# Tuning a minibinder against a YmgB/AriR family protein

The surface that the binder covered was formed mainly by two helices of the target, a biofilm development regulator of the YmgB/AriR family from Yersiniaceae. Leucine, valine, methionine and phenylalanine side chains made a nonpolar patch there, bordered by charged residues. The 89-residue minibinder lay across it with its second and third helices.

Target sequence: MSIHYLTDDDAQQLGEMEKMLGRCMIDLIIRKRTINTANILSQIVKKMEETPDENQFLLYRNALEFVGTQAK

Starting binder: QSIIELIKEINEMVLEELEEVAREEARSGGSRHARRRLDMLRVIRIVLREITRQLASGEEDEEDLREALERLLRVLMRLRREERRRRRQ

The two are predicted to dock like this:
């Protein structure tokens, strides 16, 4: 996979992940919670459980895996 | 069900899934699918550990933490059901 040449679909999925993660960070800030990897992961889990949409569930699962394996 | 029993239930389920992955790796020599399962189980343990830490420190409301644990359990159960369906096919 080459991240240098994103297709329109790849760019859209990255954009959706960015929006979701941004919302997770805003939710933590509003609640005065520490922004750290574990709290971000917990917010993603919340989104996974709340969504009725299978495509959004898979997006959140990919985000959970990405953040959990890359951000340490 | 007490919050401690809920934590134990989640931990036991994760350990069972880790044993299943280990048996599958012993039979097949490892796979990309098994690696992704291990990564996801490790992430779930990170979340569980942090919720447990927040409970012990008292920094968060216990009822909020219980809800977080219940959500984590439901996600874990869904992932386990999907994996067991995959293996039966």
């Amino acid at each position: 996979m080459s991240i240098h040449y994103l297709t329109d679909d790849d760019a859209q999925q990255l954009g959706e992940m960015e929006k979701m993660l941004g919302r997770c960070m805003i939710d933590l800030i509003i609640r005065k919670r520490t922004i750290n990897t574990a709290n971000i992961l917990s917010q993603i889990v919340k989104k996974m459980e709340e969504t009725p949409d299978e495509n959004q569930f898979l997006l959140y699962r990919n985000a959970l895996e990405f953040v959990g394996t890359q951000a340490k | 069900q007490s919050i401690i029993e809920l934590i134990k239930e989640i931990n036991e389920m994760v350990l069972e899934e880790l044993e299943e992955v280990a048996r599958e790796e012993a039979r097949s020599g490892g796979s990309r699918h098994a690696r992704r399962r291990l990564d996801m189980l490790r992430v779930i343990r990170i979340v569980l550990r942090e919720i447990t830490r927040q409970l012990a420190s008292g920094e968060e409301d216990e009822e909020d933490l219980r809800e977080a644990l219940e959500r984590l359990l439901r996600v874990l159960m869904r992932l386990r059901r999907e994996e067991r369906r995959r293996r039966r096919q």

Every structure and outcome here came from computational prediction, not from experiment. Each mutant carried one substitution and was compared with the working design, the best sequence up to that point.

## Helix 2 and the target's C-terminal end

Ile46→Arg ranked better than the starting binder. The isoleucine had rested against the target's Leu41. Arginine kept that contact and, in a shifted pose, hydrogen-bonded to the backbone of target residues Gly68, Ala71 and Lys72. Carbonyls at the end of a helix often lack partners, and a long, positive hydrogen-bond donor probably suited them. This mutant became the working design.

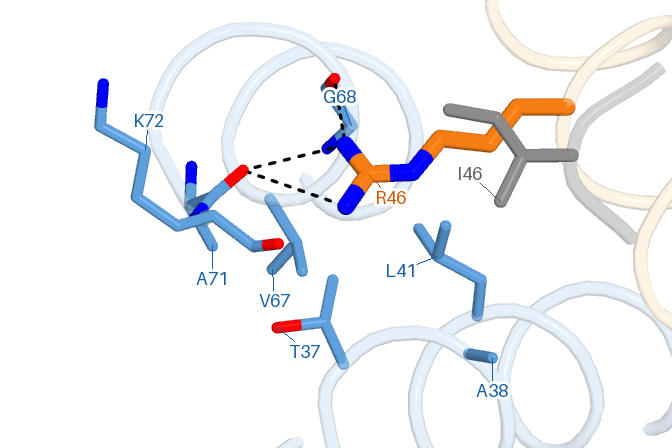
Ile46→Arg near target Leu41, Gly68, Ala71 and Lys72, with the old side chain gray, the new one orange and target residues blue. The close-ups each come from a single predicted structure, whose polar contacts are dashed; the description keeps to bonds found in a majority of the models.

## Helix 3 along the nonpolar patch

Arg78→Ala scored far below the working design. Both side chains touched the target's Phe57, and the mutant even added a salt bridge between binder Glu82 and target Arg61. The contacts alone did not explain the drop, although a methyl group can cover much less of an aromatic ring than arginine can.

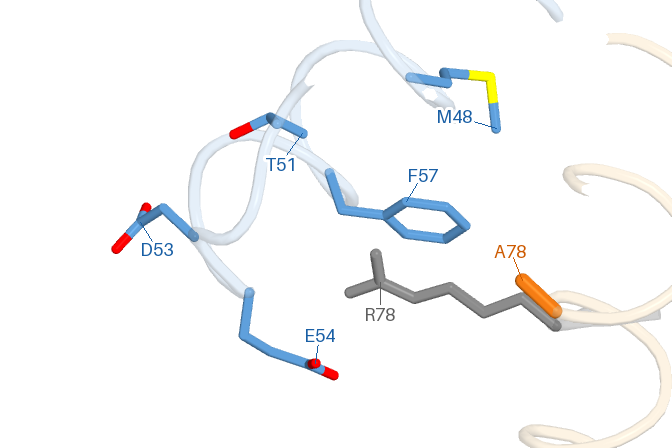
Arg78→Ala beside target Met48, Thr51 and Phe57.

Val75→Met brought a large predicted loss. Valine had nestled against the target's Met48 and Glu49, whereas methionine lay against Val45 and Met48. The site stayed nonpolar, so shape was the likelier problem: a long, flexible chain did not reproduce the fit of a compact, branched one.

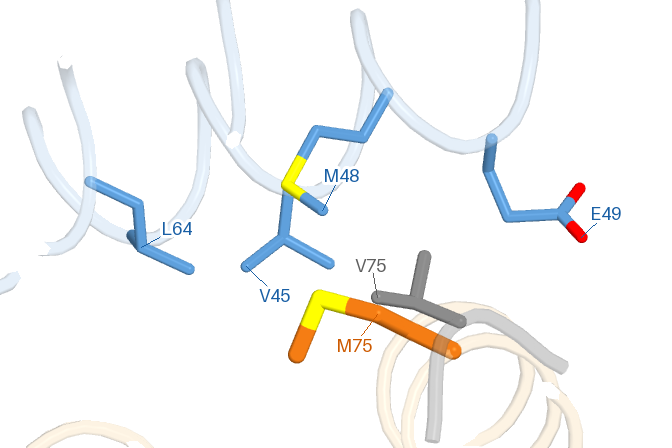
Val75→Met among target Val45, Met48, Glu49 and Leu64.

## Helix 2 around the target's Gly68

Arg46→Glu underperformed in silico. Glutamate formed a salt bridge with the target's Lys72, but gave up the Leu41 contact and the backbone hydrogen bonds. A carboxylate cannot donate to carbonyls, and the new ion pair apparently did not make up for that.

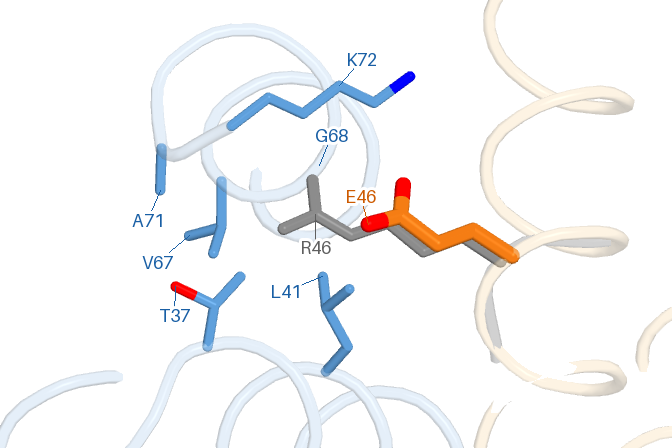
Arg46→Glu near target Leu41, Gly68, Ala71 and Lys72.

Val43→His ranked far worse. Like valine, histidine sat against the target's Leu64 and Gly68, but its neighbors were disturbed. Binder Arg46 lost its hydrogen bonds to Gly68 and Ala71, and binder Asp39 came away from target Thr69, despite some new packing elsewhere. Glycine lets a partner helix approach closely, and the larger, polar ring may have spoiled that approach.

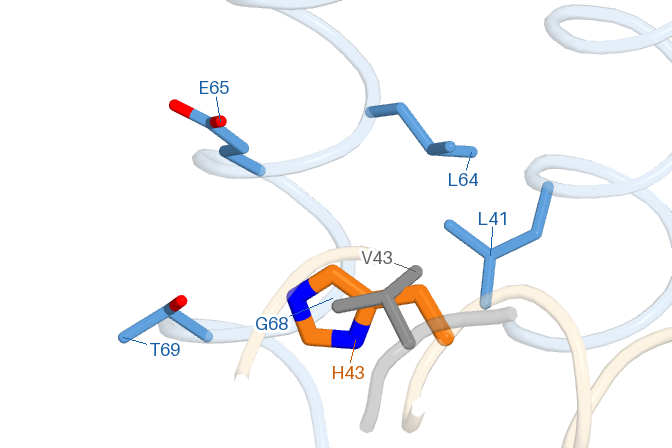
Val43→His facing target Leu41, Leu64 and Gly68.

## The binder's loop and the Glu49 side of the patch

Glu60→Ala left the ranking essentially unchanged. This loop glutamate had lain against the target's Arg33 and formed a salt bridge with it, while alanine made no lasting contact. Ion pairs at an interface's edge compete with water, and this one seemed to add little. The working design kept Glu60.

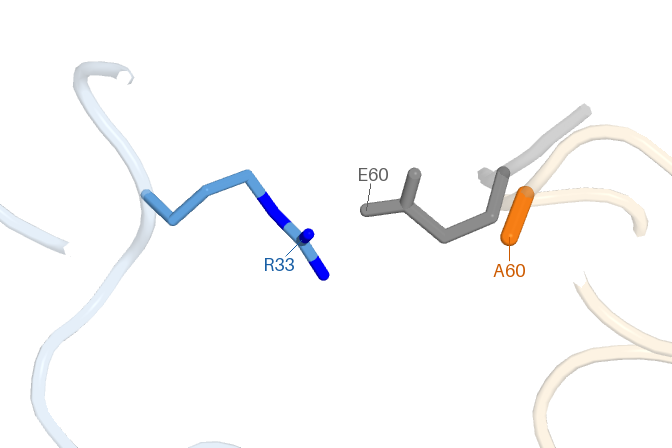
Glu60→Ala near target Arg33.

Arg71→Val was predicted to diminish binding. Arginine had stretched along the target's Lys46 and Glu49; valine touched Val45 and Glu49 instead. Extra nonpolar packing also appeared nearby, but a short hydrocarbon was perhaps a poor match for this charged border.

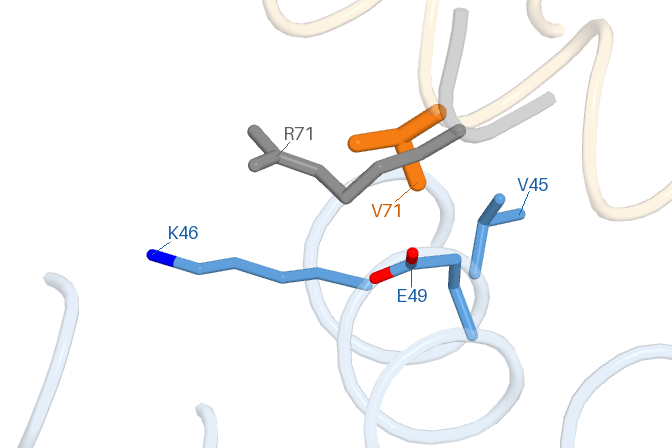
Arg71→Val beside target Val45, Lys46 and Glu49.

Arg71→Glu scored about level with the working design. The binder adopted a different pose, in which glutamate formed salt bridges with the target's Arg33 and Lys46. Together with the valine mutant, this suggested that the border could accommodate either charge, though not in the same binding arrangement. Arg71 was retained.

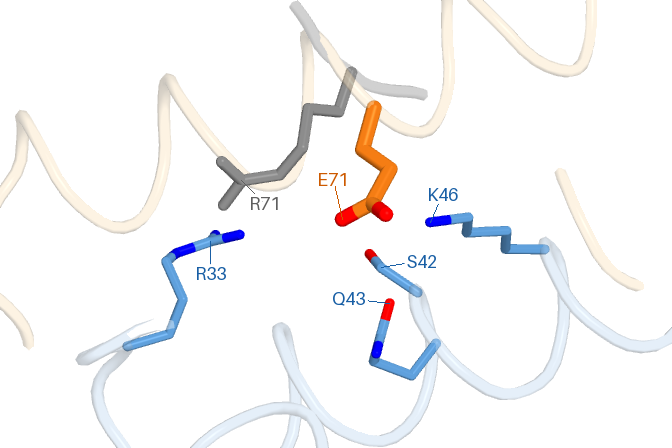
Arg71→Glu near target Arg33 and Lys46, with the old binder laid onto the new pose.

Val75→Phe ranked worse. The ring kept contact with the target's Met48 and reached Leu64, but left Glu49. Binder Met40, Leu72 and Arg74 also lost their packing against target Arg61, Val45 and Glu49, respectively, although other contacts formed. The ring seemed to fit at its neighbors' expense. It cost less than methionine had, so bulk alone did not set the penalty.

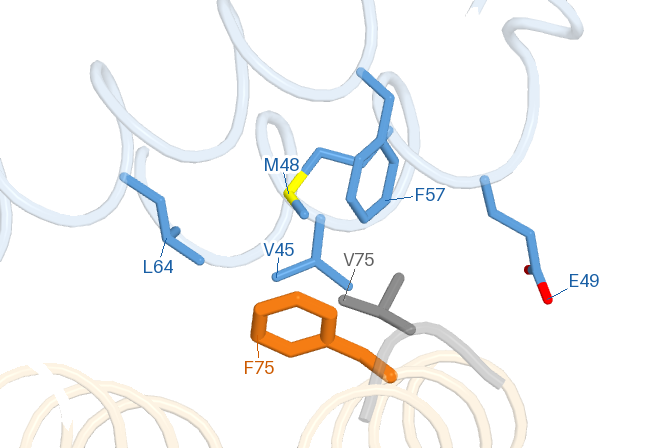
Val75→Phe among target Met48, Glu49, Phe57 and Leu64.

## The target's Leu41 and Val45

Arg46→Lys scored below the working design. Lysine preserved the positive charge, the contact with target Leu41 and the hydrogen bond to Gly68, but not the bonds to Ala71 and Lys72. Charge was evidently not enough. Arginine's broad guanidinium group can span neighboring carbonyls more easily than a single amino group can.

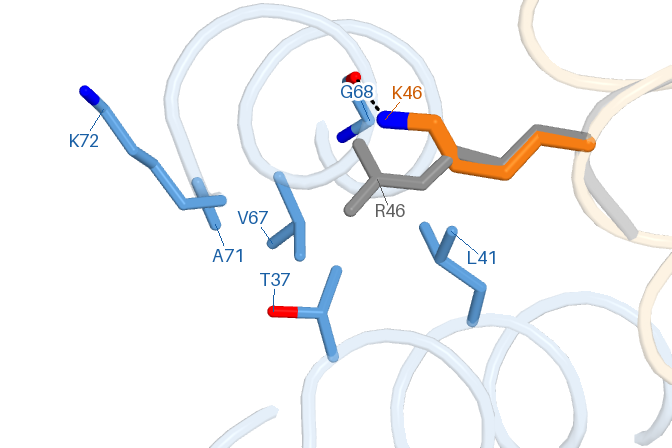
Arg46→Lys near target Leu41, Gly68, Ala71 and Lys72.

Arg46→Met gave a predicted loss. Methionine only grazed the target's Leu41 and Gly68, and its side chain had no donor for the backbone. Binder Val43 picked up a contact with Leu41, but length without a polar tip appeared insufficient at position 46.

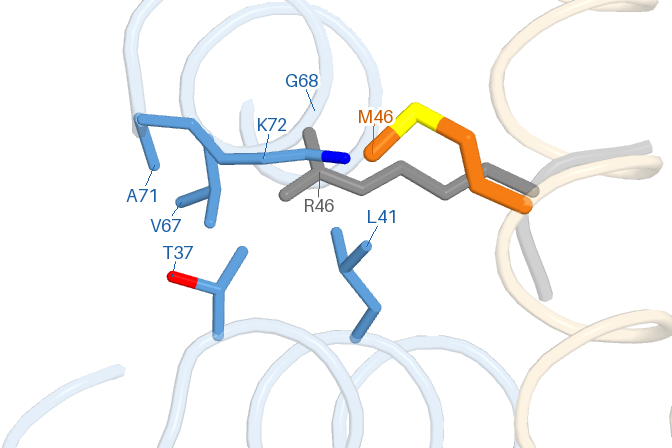
Arg46→Met beside target Leu41 and Gly68.

Leu72→Val underperformed the working design in silico. Leucine had been seated against the target's Val45, which the shorter valine scarcely reached. Nonpolar contacts depend on close approach, so the loss of one carbon plausibly left a gap. Valine is also less favorable in a helix.

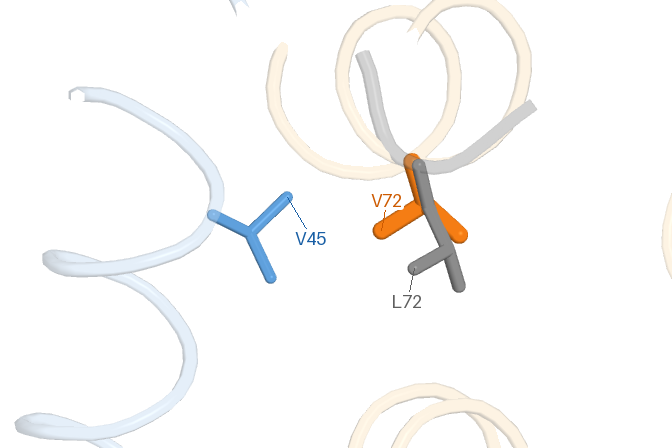
Leu72→Val facing target Val45.

Arg46→Asn ranked worse. Asparagine can donate hydrogen bonds, yet it held no consistent contact with the target, having lost both Leu41 and the backbone from Gly68 onward. It was probably too short. Taken together, the substitutions at binder position 46 pointed to a need for both reach and a broad donor group.

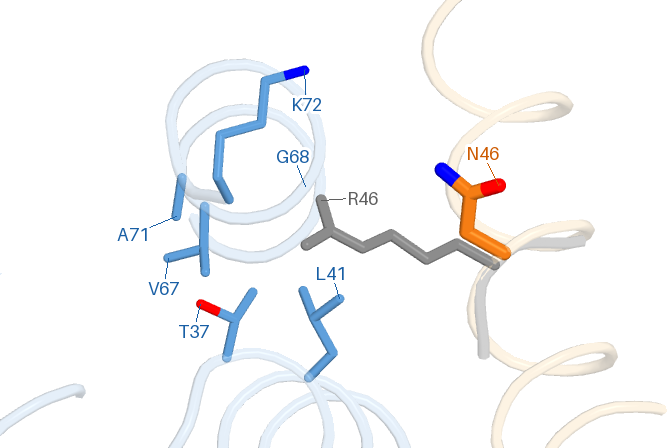
Arg46→Asn near target Leu41, Gly68, Ala71 and Lys72.

## Helix 3 and the target's Phe57 and Val45

Leu79→Tyr was predicted to diminish binding sharply. Leucine had touched both Phe57 and Arg61 of the target, and tyrosine retained only Arg61. Placing an aromatic residue near Phe57 did not produce stacking. The rigid ring may have been unable to occupy the space that leucine filled.

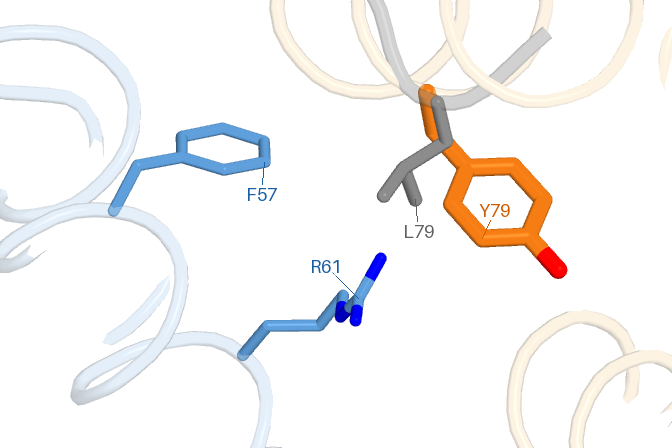
Leu79→Tyr beside target Phe57 and Arg61.

Leu72→Tyr scored far below the working design. Leucine had rested on the target's Val45, but the mutant could not be placed on the target with confidence, so its contacts could not be read. Crowding was a plausible cause. With valine also scoring lower, the position appeared to favor a side chain of leucine's size.

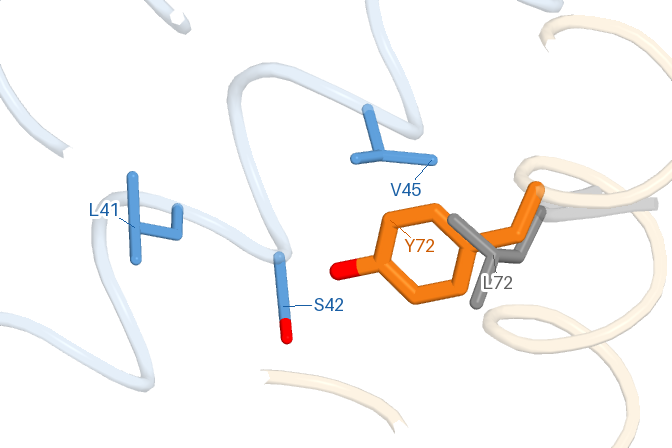
Leu72→Tyr near target Leu41, Ser42 and Val45, with the mutant laid onto the earlier design's pose.

## Along helix 3

Glu67→Asp outperformed the working design in silico. Neither side chain made a persistent contact with the target, and the charge was unchanged, so the interface contacts offered no explanation. An indirect effect on the binder's own structure was possible. Asp67 joined Arg46 in the working design.

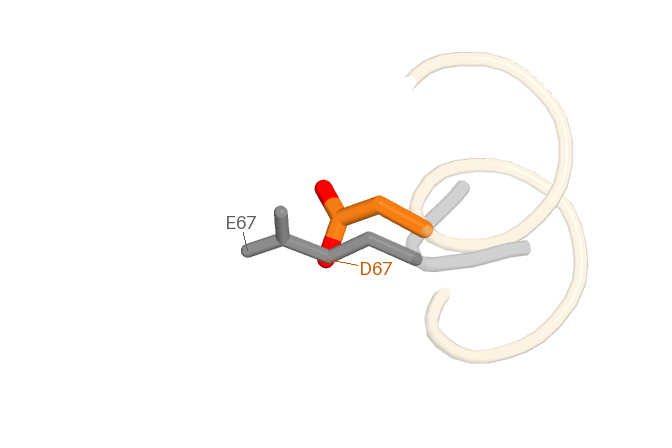
Glu67→Asp, with no target residue close enough to be drawn.

Val75→Ala produced a large predicted loss. Where valine had fitted against the target's Met48 and Glu49, alanine merely brushed Val45 and Glu49, and the binder settled into a different pose. Smaller and larger replacements had both fallen short, which suggested that valine's particular shape helped seat this helix.

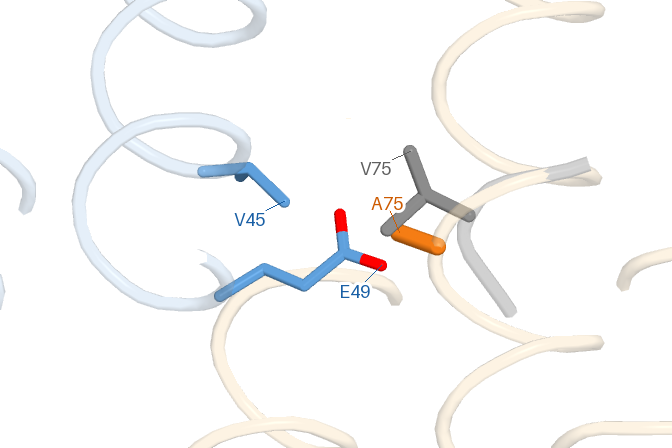
Val75→Ala near target Val45 and Glu49, with the old binder laid onto the new pose.

## Helix 2 opposite the target's Leu41 and Glu65

Val47→Ala ranked worse. Valine had leaned on the target's Leu41, while alanine had no stable contact. Alanine generally favors helices, but any such benefit seemed to be outweighed by leaving part of the nonpolar patch uncovered.

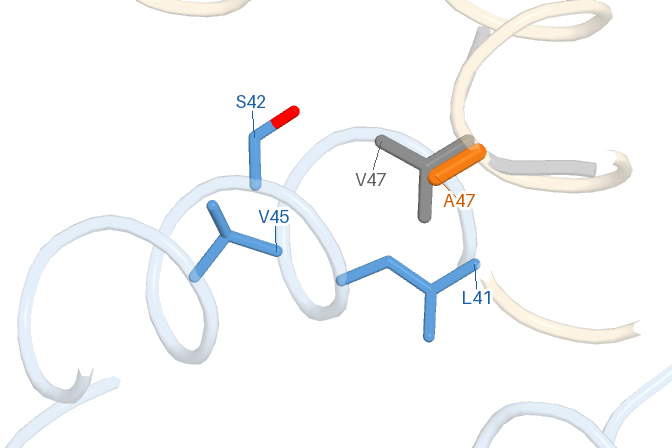
Val47→Ala near target Leu41, Ser42 and Val45.

Asp39→Asn was predicted to boost binding. Aspartate had touched the target's Thr69 while holding its negative charge close to Glu65. Asparagine kept the Thr69 contact, lay against Glu65 and hydrogen-bonded to it. With almost no change in size, the amide probably turned a repulsion into an attraction. The substitution was carried forward.

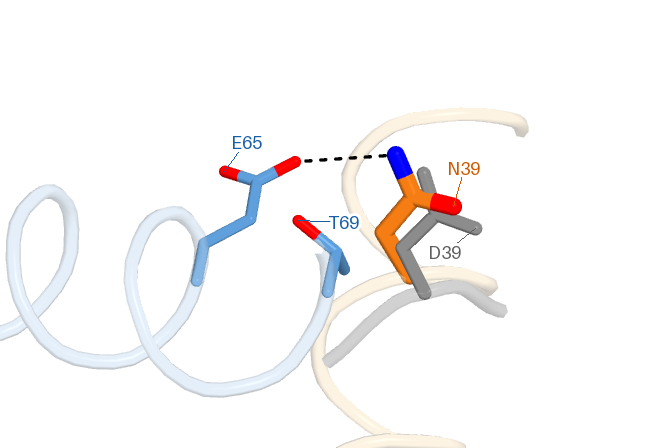
Asp39→Asn beside target Glu65 and Thr69.

## The whole interface

The best design combined Ile46→Arg, Glu67→Asp and Asp39→Asn. It ranked far better than the starting binder, and its interface was predicted with confidence.

Final binder: QSIIELIKEINEMVLEELEEVAREEARSGGSRHARRRLNMLRVIRRVLREITRQLASGEEDEEDLRDALERLLRVLMRLRREERRRRRQ

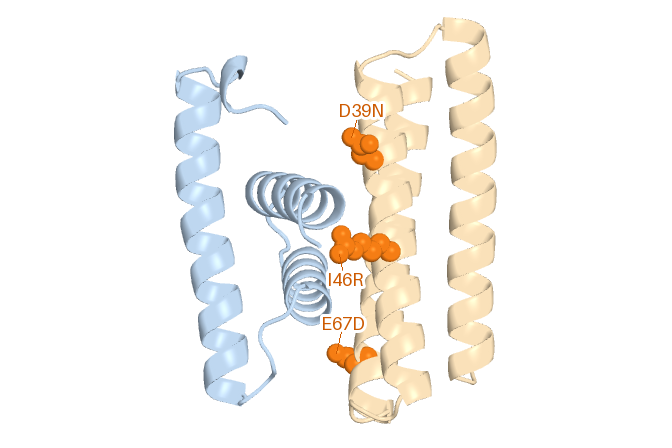
The final complex, with the target pale blue, the binder pale orange and the side chains that differ from the start shown as orange spheres.

The predictions favored a closely fitted aliphatic center. On the binder, this meant Val43 against target Leu64 and Gly68, Val47 against Leu41 and Val45, Leu72 against Val45, Val75 against Met48 and Glu49, and Leu79 against Phe57. Every replacement tried at these positions scored lower, whether it shortened the side chain, lengthened it or introduced a ring. Binder Arg78 was also strongly preferred to alanine; in the final model it covered target Phe57 and hydrogen-bonded to the backbone of Thr51.

Around that center, the predictions favored well-placed hydrogen-bond donors. Arginine at binder position 46 reached the target's C-terminal backbone and outranked isoleucine, glutamate, lysine, methionine and asparagine. At binder position 39, a neutral amide was preferred to an acid next to target Glu65. Binder position 71 accepted either arginine or, in another pose, glutamate, but fared worse with valine. The salt bridge from binder Glu60 appeared dispensable, and Asp67 was favored for reasons the contacts did not reveal. The changes to avoid, on these predictions, were reshaping the nonpolar center, trimming the arginines at binder positions 46 and 78, and placing a negative charge beside the target's Glu65.